# Side-chain choices for a minibinder against type-4 uracil-DNA glycosylase

The target is a type-4 uracil-DNA glycosylase, a repair enzyme that removes uracil from DNA. Its site spans helices and loops where many arginines lie among hydrophobic side chains.

Target sequence: MEELREVLKRCRRCRLWQVGLNTVVGEGPVPSEIMLVGQNPGAEEDVVGRPFVGRAGRFLDGVLSENGFCRSELYVTNVVKHRTPRNRIPKQDEVAACMPYLMQEIVLVKPKIVVLMGRIAWQVPRASRAFYVETFHPSAAMRFPRVRRRFVSDFRRLKSLFNST

Starting binder, 88 residues: SFDELKDQLEEILDEYIDKGEDIDDEFLEEQFEKIKKVTEKAGLDQEEVAEDVKQAKELIEEDPENKYQILAQFVDYIESMVEEAENN

Structure prediction before any mutation:
């Protein structure tokens, strides 16, 4: 894992490496039974250099805690490891450039369950033997009440799935 | 069909992403009108859609730095409602 993180910090495969302050690599135990995959770092994540530390990350932490998950026991990452200009959605060529590194993360983490949060994460190939769970991005759940109810329900079902495996 | 409606929503999102950093109010309003038309074809309650669109516009107004994320998330939310309508 540490070699992959160093490769990611030096990676220039897509144009985004010039946009922000930090390459924001995944964090958490390796191996980990549950892996959470988001889209890309926002402004706070870029400054701090860690995934999911902004408002959406704090919202996610609350939902995890309410459903009996401890964030420190989960591996948390994004498909794209860089901030985008003006916080736009990553373009498909940017996603394609980063996807091979995410696939390496999945191989190294060896998760039983991969949680795909949002439309960019939903593009992740189901190449491993893990159970893949799709849900909304936590920032969407924070913004839209109907999405929030579904998001919370998805994590309740995740707890049930984890207990049965 | 659901697949055609989903393709239309994806096309709206792709057009929004391709516009990139040059989004203006006129383009944004055009995208919301396209979304409303998709929801009409899907048979969604148009009073509820109008309220949802109003909410999305208010969220963008309150947090314009995140307008890209908010619109994309609204499209994802609409896709989920169209999918639910097909299954019922």
């Amino acid at each position: 894992m540490e070699e992959l993180r160093e490769v990611l910090k030096r990676c220039r495969r897509c144009r985004l490496w010039q946009v922000g302050l930090n390459t924001v690599v995944g964090e958490g135990p390796v191996p980990s039974e549950i892996m959470l995959v988001g889209q890309n770092p926002g402004a706070e994540e870029d400054v701090v250099g860690r995934p999911f530390v902004g408002r959406a990350g704090r919202f996610l932490d609350g939902v995890l805690s309410e459903n009996g998950f401890c964030r420190s026991e989960l591996y948390v990452t994004n498909v794209v490891k860089h901030r985008t200009p003006r916080n736009r959605i990553p373009k498909q060529d940017e996603v394609a450039a980063c996807m091979p590194y995410l696939m390496q993360e999945i191989v190294l983490v060896k998760p039983k369950i991969v949680v795909l949060m949002g439309r960019i994460a939903w593009q992740v190939p189901r190449a491993s033997r893990a159970f893949y769970v799709e849900t909304f991005h936590p920032s969407a759940a924070m913004r839209f009440p109907r999405v929030r109810r579904r998001f919370v329900s998805d994590f309740r079902r995740l707890k049930s799935l984890f207990n049965s495996t | 069909s659901f697949d055609e409606l989903k393709d239309q929503l994806e096309e709206i999102l792709d057009e929004y992403i391709d516009k990139g950093e040059d989004i203006d109010d006129e383009f944004l309003e055009e995208q919301f009108e396209k979304i409303k038309k998709v929801t009409e074809k899907a048979g969604l309650d148009q009073e509820e859609v109008a309220e949802d669109v109003k909410q999305a516009k208010e969220l963008i107004e309150e947090d314009p730095e995140n307008k890209y994320q908010i619109l994309a998330q609204f499209v994802d939310y609409i896709e989920s409602m169209v999918e639910e309508a097909e299954n019922n």

All structures and outcomes here are computed, and none has been tested by experiment. Each candidate modifies the working design, the best binder so far, and is compared with it.

## 1. Gln55 to Leu

Problem. Binder Gln55, in helix 3, only grazes target Arg143, Phe144 and Pro145. What does leucine do here?

Solution. The candidate is predicted to bind better and becomes the working design. Leu55 rests against target Phe144, probably covering the ring better than a polar amide can.

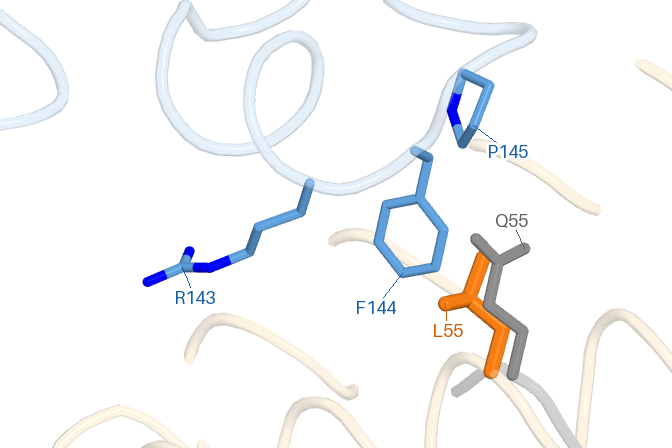
Gln55 to Leu, with the old side chain gray, the new one orange, and target Arg143, Phe144 and Pro145 blue. The close-ups each come from a single predicted structure, whose polar contacts are dashed; the description keeps to bonds found in a majority of the models.

## 2. Gln69 to Glu and Gln73 to Glu

Problem. In binder helix 4, Gln69 hydrogen-bonds to target Gln39 and the Asn87 backbone, and Gln73 to target Ser139 and Arg143. What if both become glutamate?

Solution. Predicted affinity is about the same, so the working design stands. Both glutamates form salt bridges with target Arg143, but position 69 loses its hydrogen bonds, which may offset any gain.

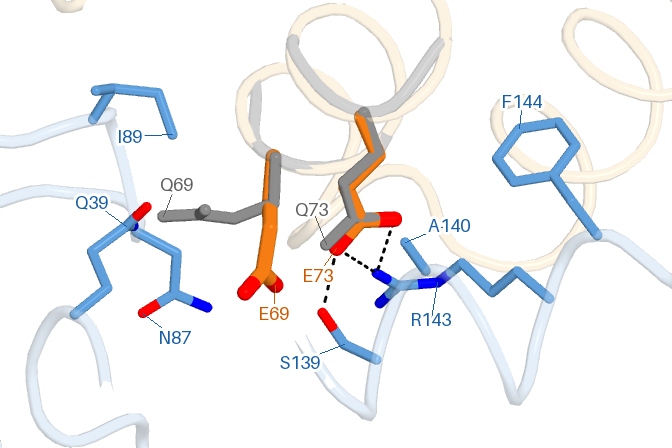
Gln69 to Glu and Gln73 to Glu, with target residues including Gln39, Asn87, Ser139 and Arg143.

## 3. Ser80 to Asp

Problem. Binder Ser80, in helix 4, lightly brushes target Phe136 and Arg150. How does aspartate compare?

Solution. The model sees little difference, and serine stays. Asp80 meets target Phe136 and pairs with Arg150, though an exposed salt bridge may scarcely repay the cost of displacing water.

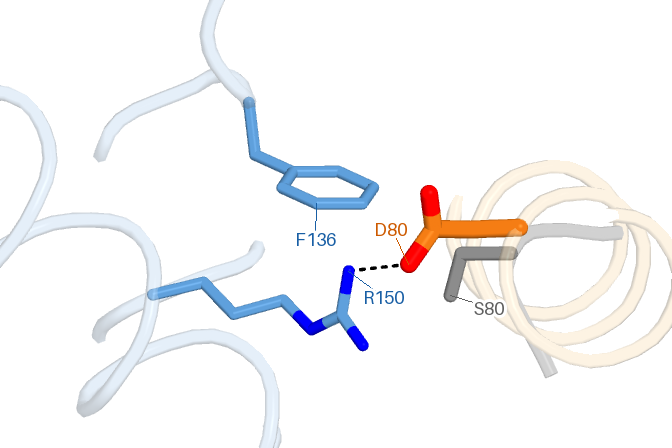
Ser80 to Asp beside target Phe136 and Arg150.

## 4. Leu59 to Asp

Problem. Binder Leu59, in helix 3, lies against target Arg143 and Phe144. What follows from making it aspartate?

Solution. Predicted affinity is lower, so leucine stays. Asp59 pairs with target Arg143, but binder positions 55 and 59 both lose contact with target Phe144. Hydrophobic cover seems worth more here than a charge pair.

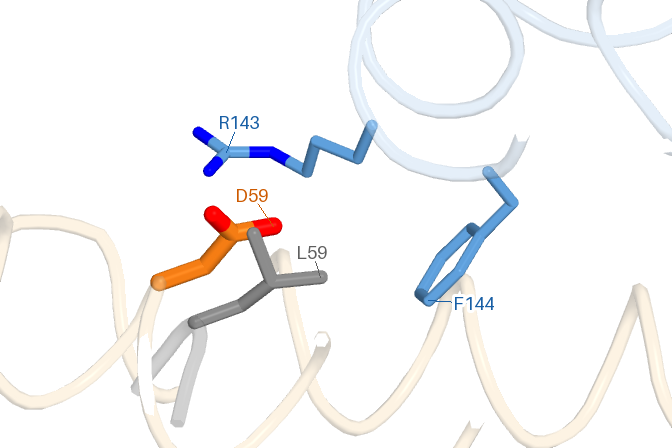
Leu59 to Asp beside target Arg143 and Phe144.

## 5. Leu59 to Ile and Asp76 to Lys

Problem. Binder Leu59 touches target Arg143 and Phe144, while Asp76, in binder helix 4, pairs with target Arg119 and touches Trp122. How do isoleucine and lysine fare?

Solution. The candidate is predicted to bind far worse and is dropped. Ile59 keeps leucine's partners, but Lys76 puts positive charge beside target Arg119. Binder Glu79 loses its bridge to that arginine, and binder Leu55 leaves target Phe144. Repulsion is a plausible cause, though neither substitution is tested alone.

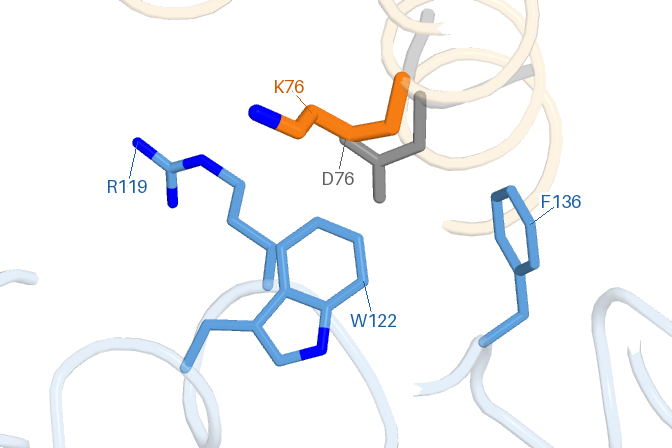
Asp76 to Lys beside target Arg119, Trp122 and Phe136.

## 6. Tyr77 to Met

Problem. Binder Tyr77, in helix 4, leans on target Arg146 and Val147. What does methionine change?

Solution. By the model, this candidate is more likely to bind, and it becomes the working design. Met77 keeps both contacts and adds target Phe144, while binder Met81 reaches target Arg146. A flexible, nonpolar chain probably fits this surface better than a ring.

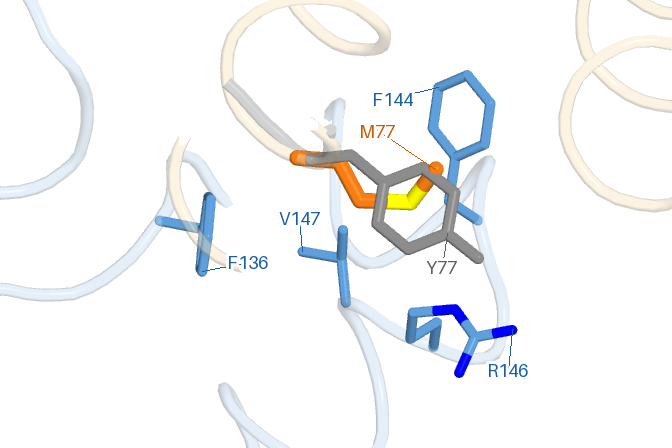
Tyr77 to Met among target Phe136, Phe144, Arg146 and Val147.

## 7. Gly20 to Asp and Met77 to His

Problem. Gly20, in a binder loop, has no lasting target contact, whereas binder Met77 touches target Phe144, Arg146 and Val147. What happens with aspartate and histidine?

Solution. Predicted affinity is lower, and neither is kept. Asp20 pairs with target Arg86, but His77 misses target Phe144 and binder Gln69 loses its hydrogen bonds. Poorer hydrophobic contact may be responsible, but the two substitutions cannot be separated.

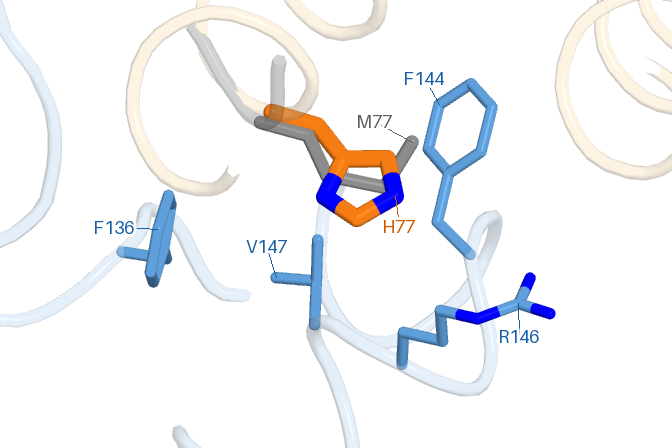
Met77 to His among target Phe136, Phe144, Arg146 and Val147.

## 8. Asp18 to Tyr and Ile70 to Trp

Problem. Asp18, in binder helix 1, pairs with target Lys91, and Ile70, in binder helix 4, touches target Arg143. What do tyrosine and tryptophan bring?

Solution. The candidate is far less likely to bind, by the model, and is set aside. Tyr18 has no steady partner. Trp70 still touches target Arg143, but binder Asp63 and Gln73 lose their bonds to that arginine. Crowding, the lost Lys91 bridge, or both could explain this.

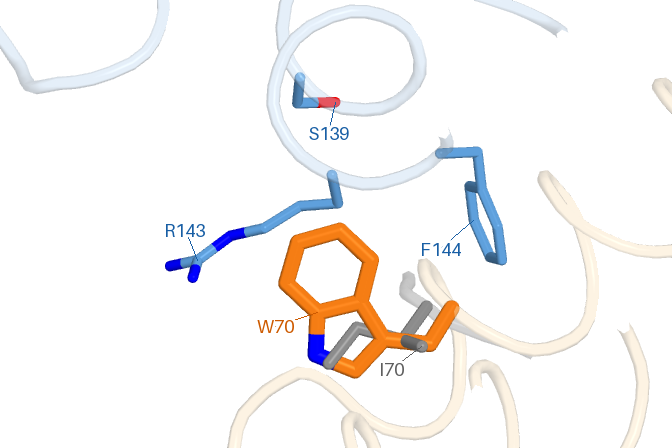
Ile70 to Trp beside target Ser139, Arg143 and Phe144.

## 9. Ile17 to Pro

Problem. Binder Ile17, in helix 1, currently rests on target Arg88. What is the effect of proline?

Solution. Predicted affinity hardly moves, and isoleucine remains. Pro17 makes no lasting target contact, which suggests that this position contributes little.

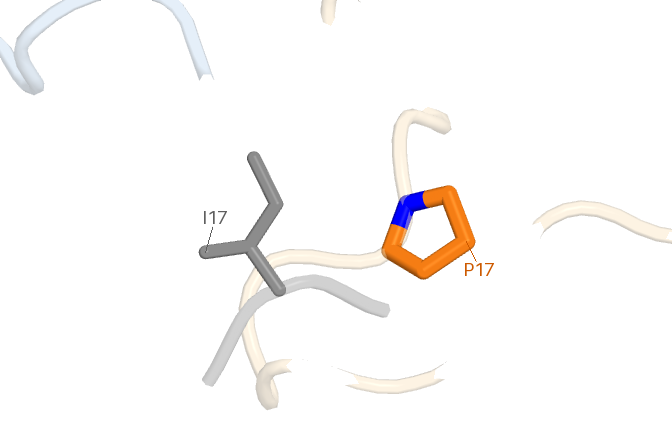
Ile17 to Pro, with the old binder laid onto the new pose and no target residue near enough to draw.

## 10. Phe74 to Lys

Problem. Binder Phe74, in helix 4, sits against target Phe144. How does lysine compare?

Solution. Predicted affinity is far lower, so phenylalanine stays. The model cannot place this candidate reliably, leaving its contacts unknown. Lysine probably disrupts the hydrophobic cluster while adding positive charge near an arginine-rich surface.

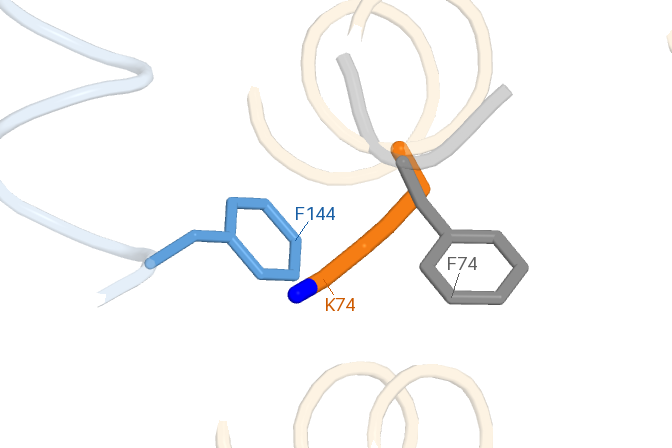
Phe74 to Lys beside target Phe144, with the candidate laid onto the earlier pose.

## 11. Asp52 to Ser and Gln73 to Glu

Problem. Asp52, in binder helix 3, pairs with target Arg146, and binder Gln73 hydrogen-bonds to target Ser139 and Arg143. What results from serine and glutamate?

Solution. The candidate is predicted to bind about equally well and is not adopted. Ser52 loses its partner, while Glu73 keeps target Ser139 and forms a salt bridge with Arg143. The two effects may cancel.

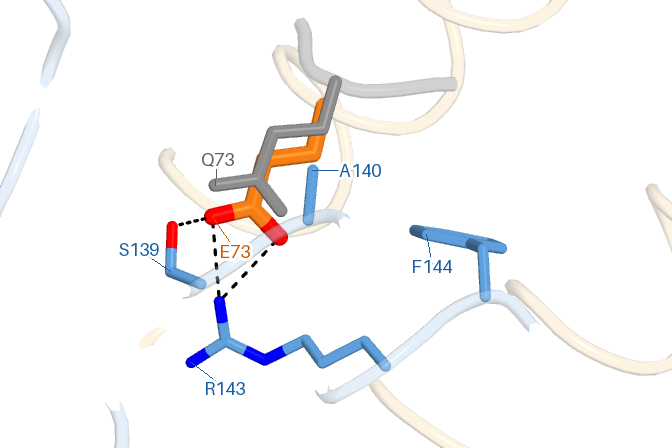
Gln73 to Glu beside target Ser139, Ala140, Arg143 and Phe144.

## 12. Asp22 to Ser

Problem. Asp22, in a binder loop, forms a salt bridge with target Arg86. What if serine replaces it?

Solution. Predicted affinity is essentially unchanged, and aspartate stays. Ser22 has no steady target contact, so the bridge appears dispensable.

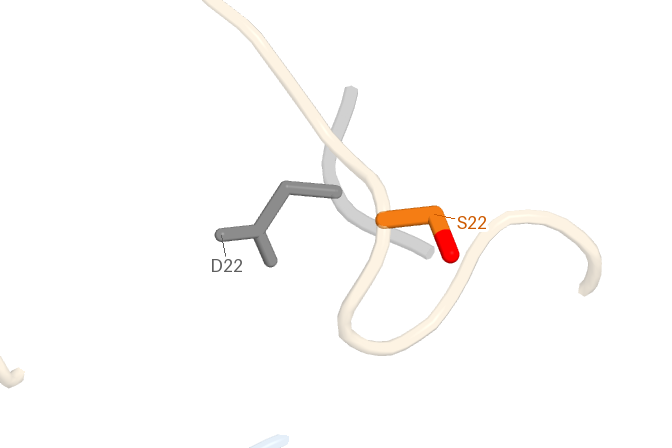
Asp22 to Ser, with the old binder laid onto the new pose and no target residue near enough to draw.

## 13. Asp22 to Glu

Problem. Binder Asp22 still pairs with target Arg86. What does the longer glutamate do?

Solution. The model finds binding about as likely, so the working design stands. Glu22 preserves the bridge, but with serine doing equally well, this pairing probably matters little.

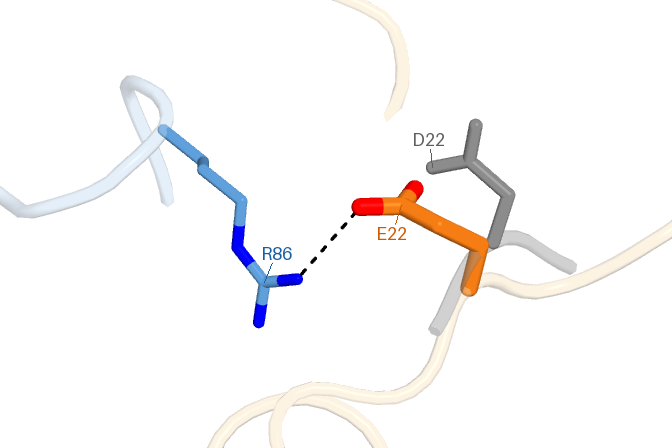
Asp22 to Glu beside target Arg86.

## 14. Met77 to Gln

Problem. Binder Met77 nestles against target Phe144, Arg146 and Val147. How does glutamine, similar in length but polar, fare?

Solution. The candidate is predicted to bind far worse, and methionine stays. The binder shifts, taking Gln77 to target Asn87 and Arg88, while binder Leu55 and Asp76 lose their close fit with target Phe144 and Arg119. An amide seems poorly suited to the original hydrophobic patch.

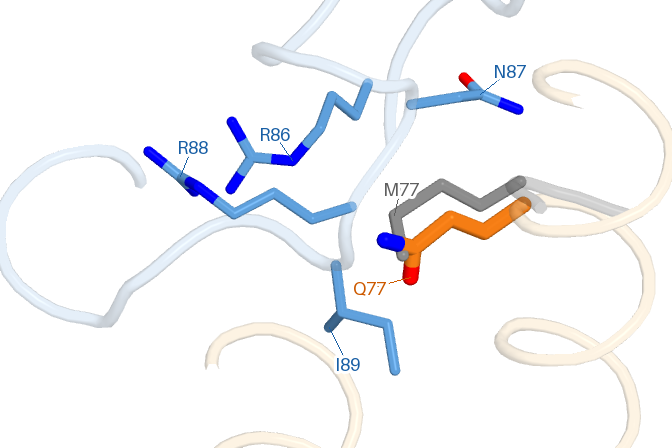
Met77 to Gln near target Arg86, Asn87, Arg88 and Ile89, with the old binder laid onto the new pose.

## 15. Tyr16 to Ile and Tyr68 to Ser

Problem. Tyr16, in binder helix 1, has no lasting target contact, and Tyr68, in binder helix 4, skims target Arg86 and Arg88. What do isoleucine and serine change?

Solution. Predicted affinity is higher, and both enter the working design. Ile16 only grazes target Ile89, and Ser68 brushes target Arg88 and Ile89. Binder Ile17 regains target Ile89, while binder Asp22 loses its bridge. These contacts do not clearly explain the gain, and neither substitution can be credited alone.

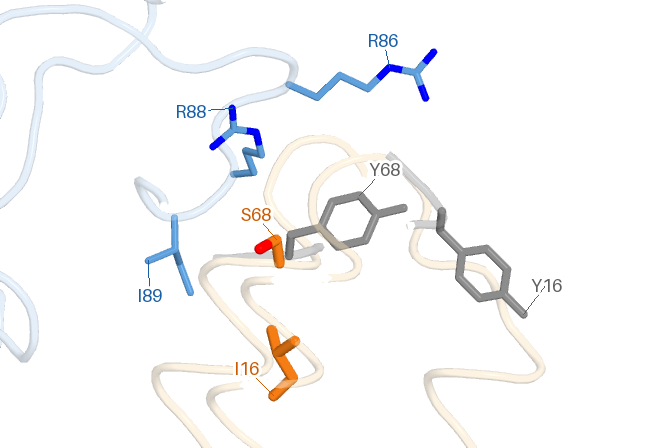
Tyr16 to Ile and Tyr68 to Ser near target Arg86, Arg88 and Ile89.

## 16. Leu13 to Tyr and Glu65 to Gln

Problem. Leu13, in binder helix 1, touches target Arg119, and Glu65, in a binder loop, just reaches target Arg86 and Asn87. How do tyrosine and glutamine compare?

Solution. Predicted affinity is about level, so neither is kept. Both positions retain their partners. Binder Glu10 loses its bridge to target Arg119, perhaps offset by a hydrogen bond from the binder's Ile17 backbone to target Lys91.

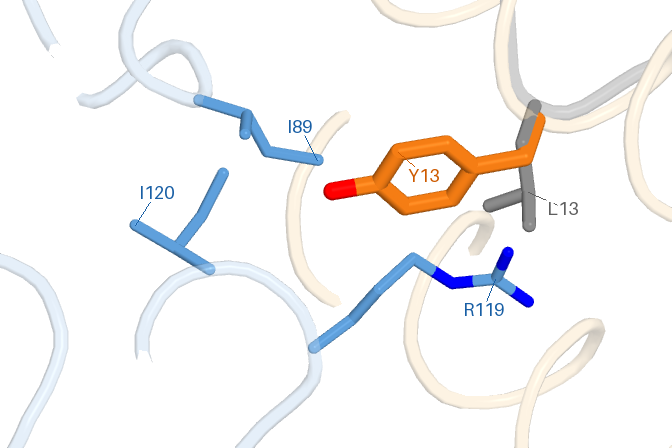
Leu13 to Tyr beside target Ile89, Arg119 and Ile120.

## What the predictions favor

Candidate 15 is the best overall and is predicted to bind far better than the start, with a confidently modelled interface. It carries Tyr16 to Ile, Gln55 to Leu, Tyr68 to Ser and Tyr77 to Met.

Final sequence: SFDELKDQLEEILDEIIDKGEDIDDEFLEEQFEKIKKVTEKAGLDQEEVAEDVKLAKELIEEDPENKSQILAQFVDMIESMVEEAENN

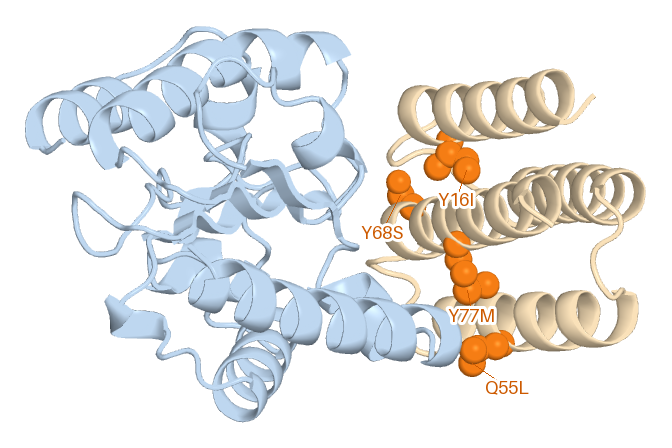
The final complex, with the target pale blue, the binder pale orange, and side chains that differ from the start as orange spheres.

The predictions favor hydrophobic cover for target Phe144, supplied by binder Leu55, Ala56, Leu59, Ile70, Phe74 and Met77. Around this cluster, binder acids meet target arginines: Glu10, Asp76 and Glu79 pair with Arg119, Asp63 with Arg143, Glu48 and Asp52 with Arg146, and Glu84 with Arg150. Binder Gln69 and Gln73 add hydrogen bonds.

Extra acids at binder positions 69, 73 and 80 bring no predicted gain in the combinations tried, while positions 17 and 22 tolerate change. The predictions argue against aspartate at 59, lysine at 74 and polar side chains at 77. With less certainty, because they come paired with other substitutions, positive charge at 76 and a bulky ring at 70 are also disfavored.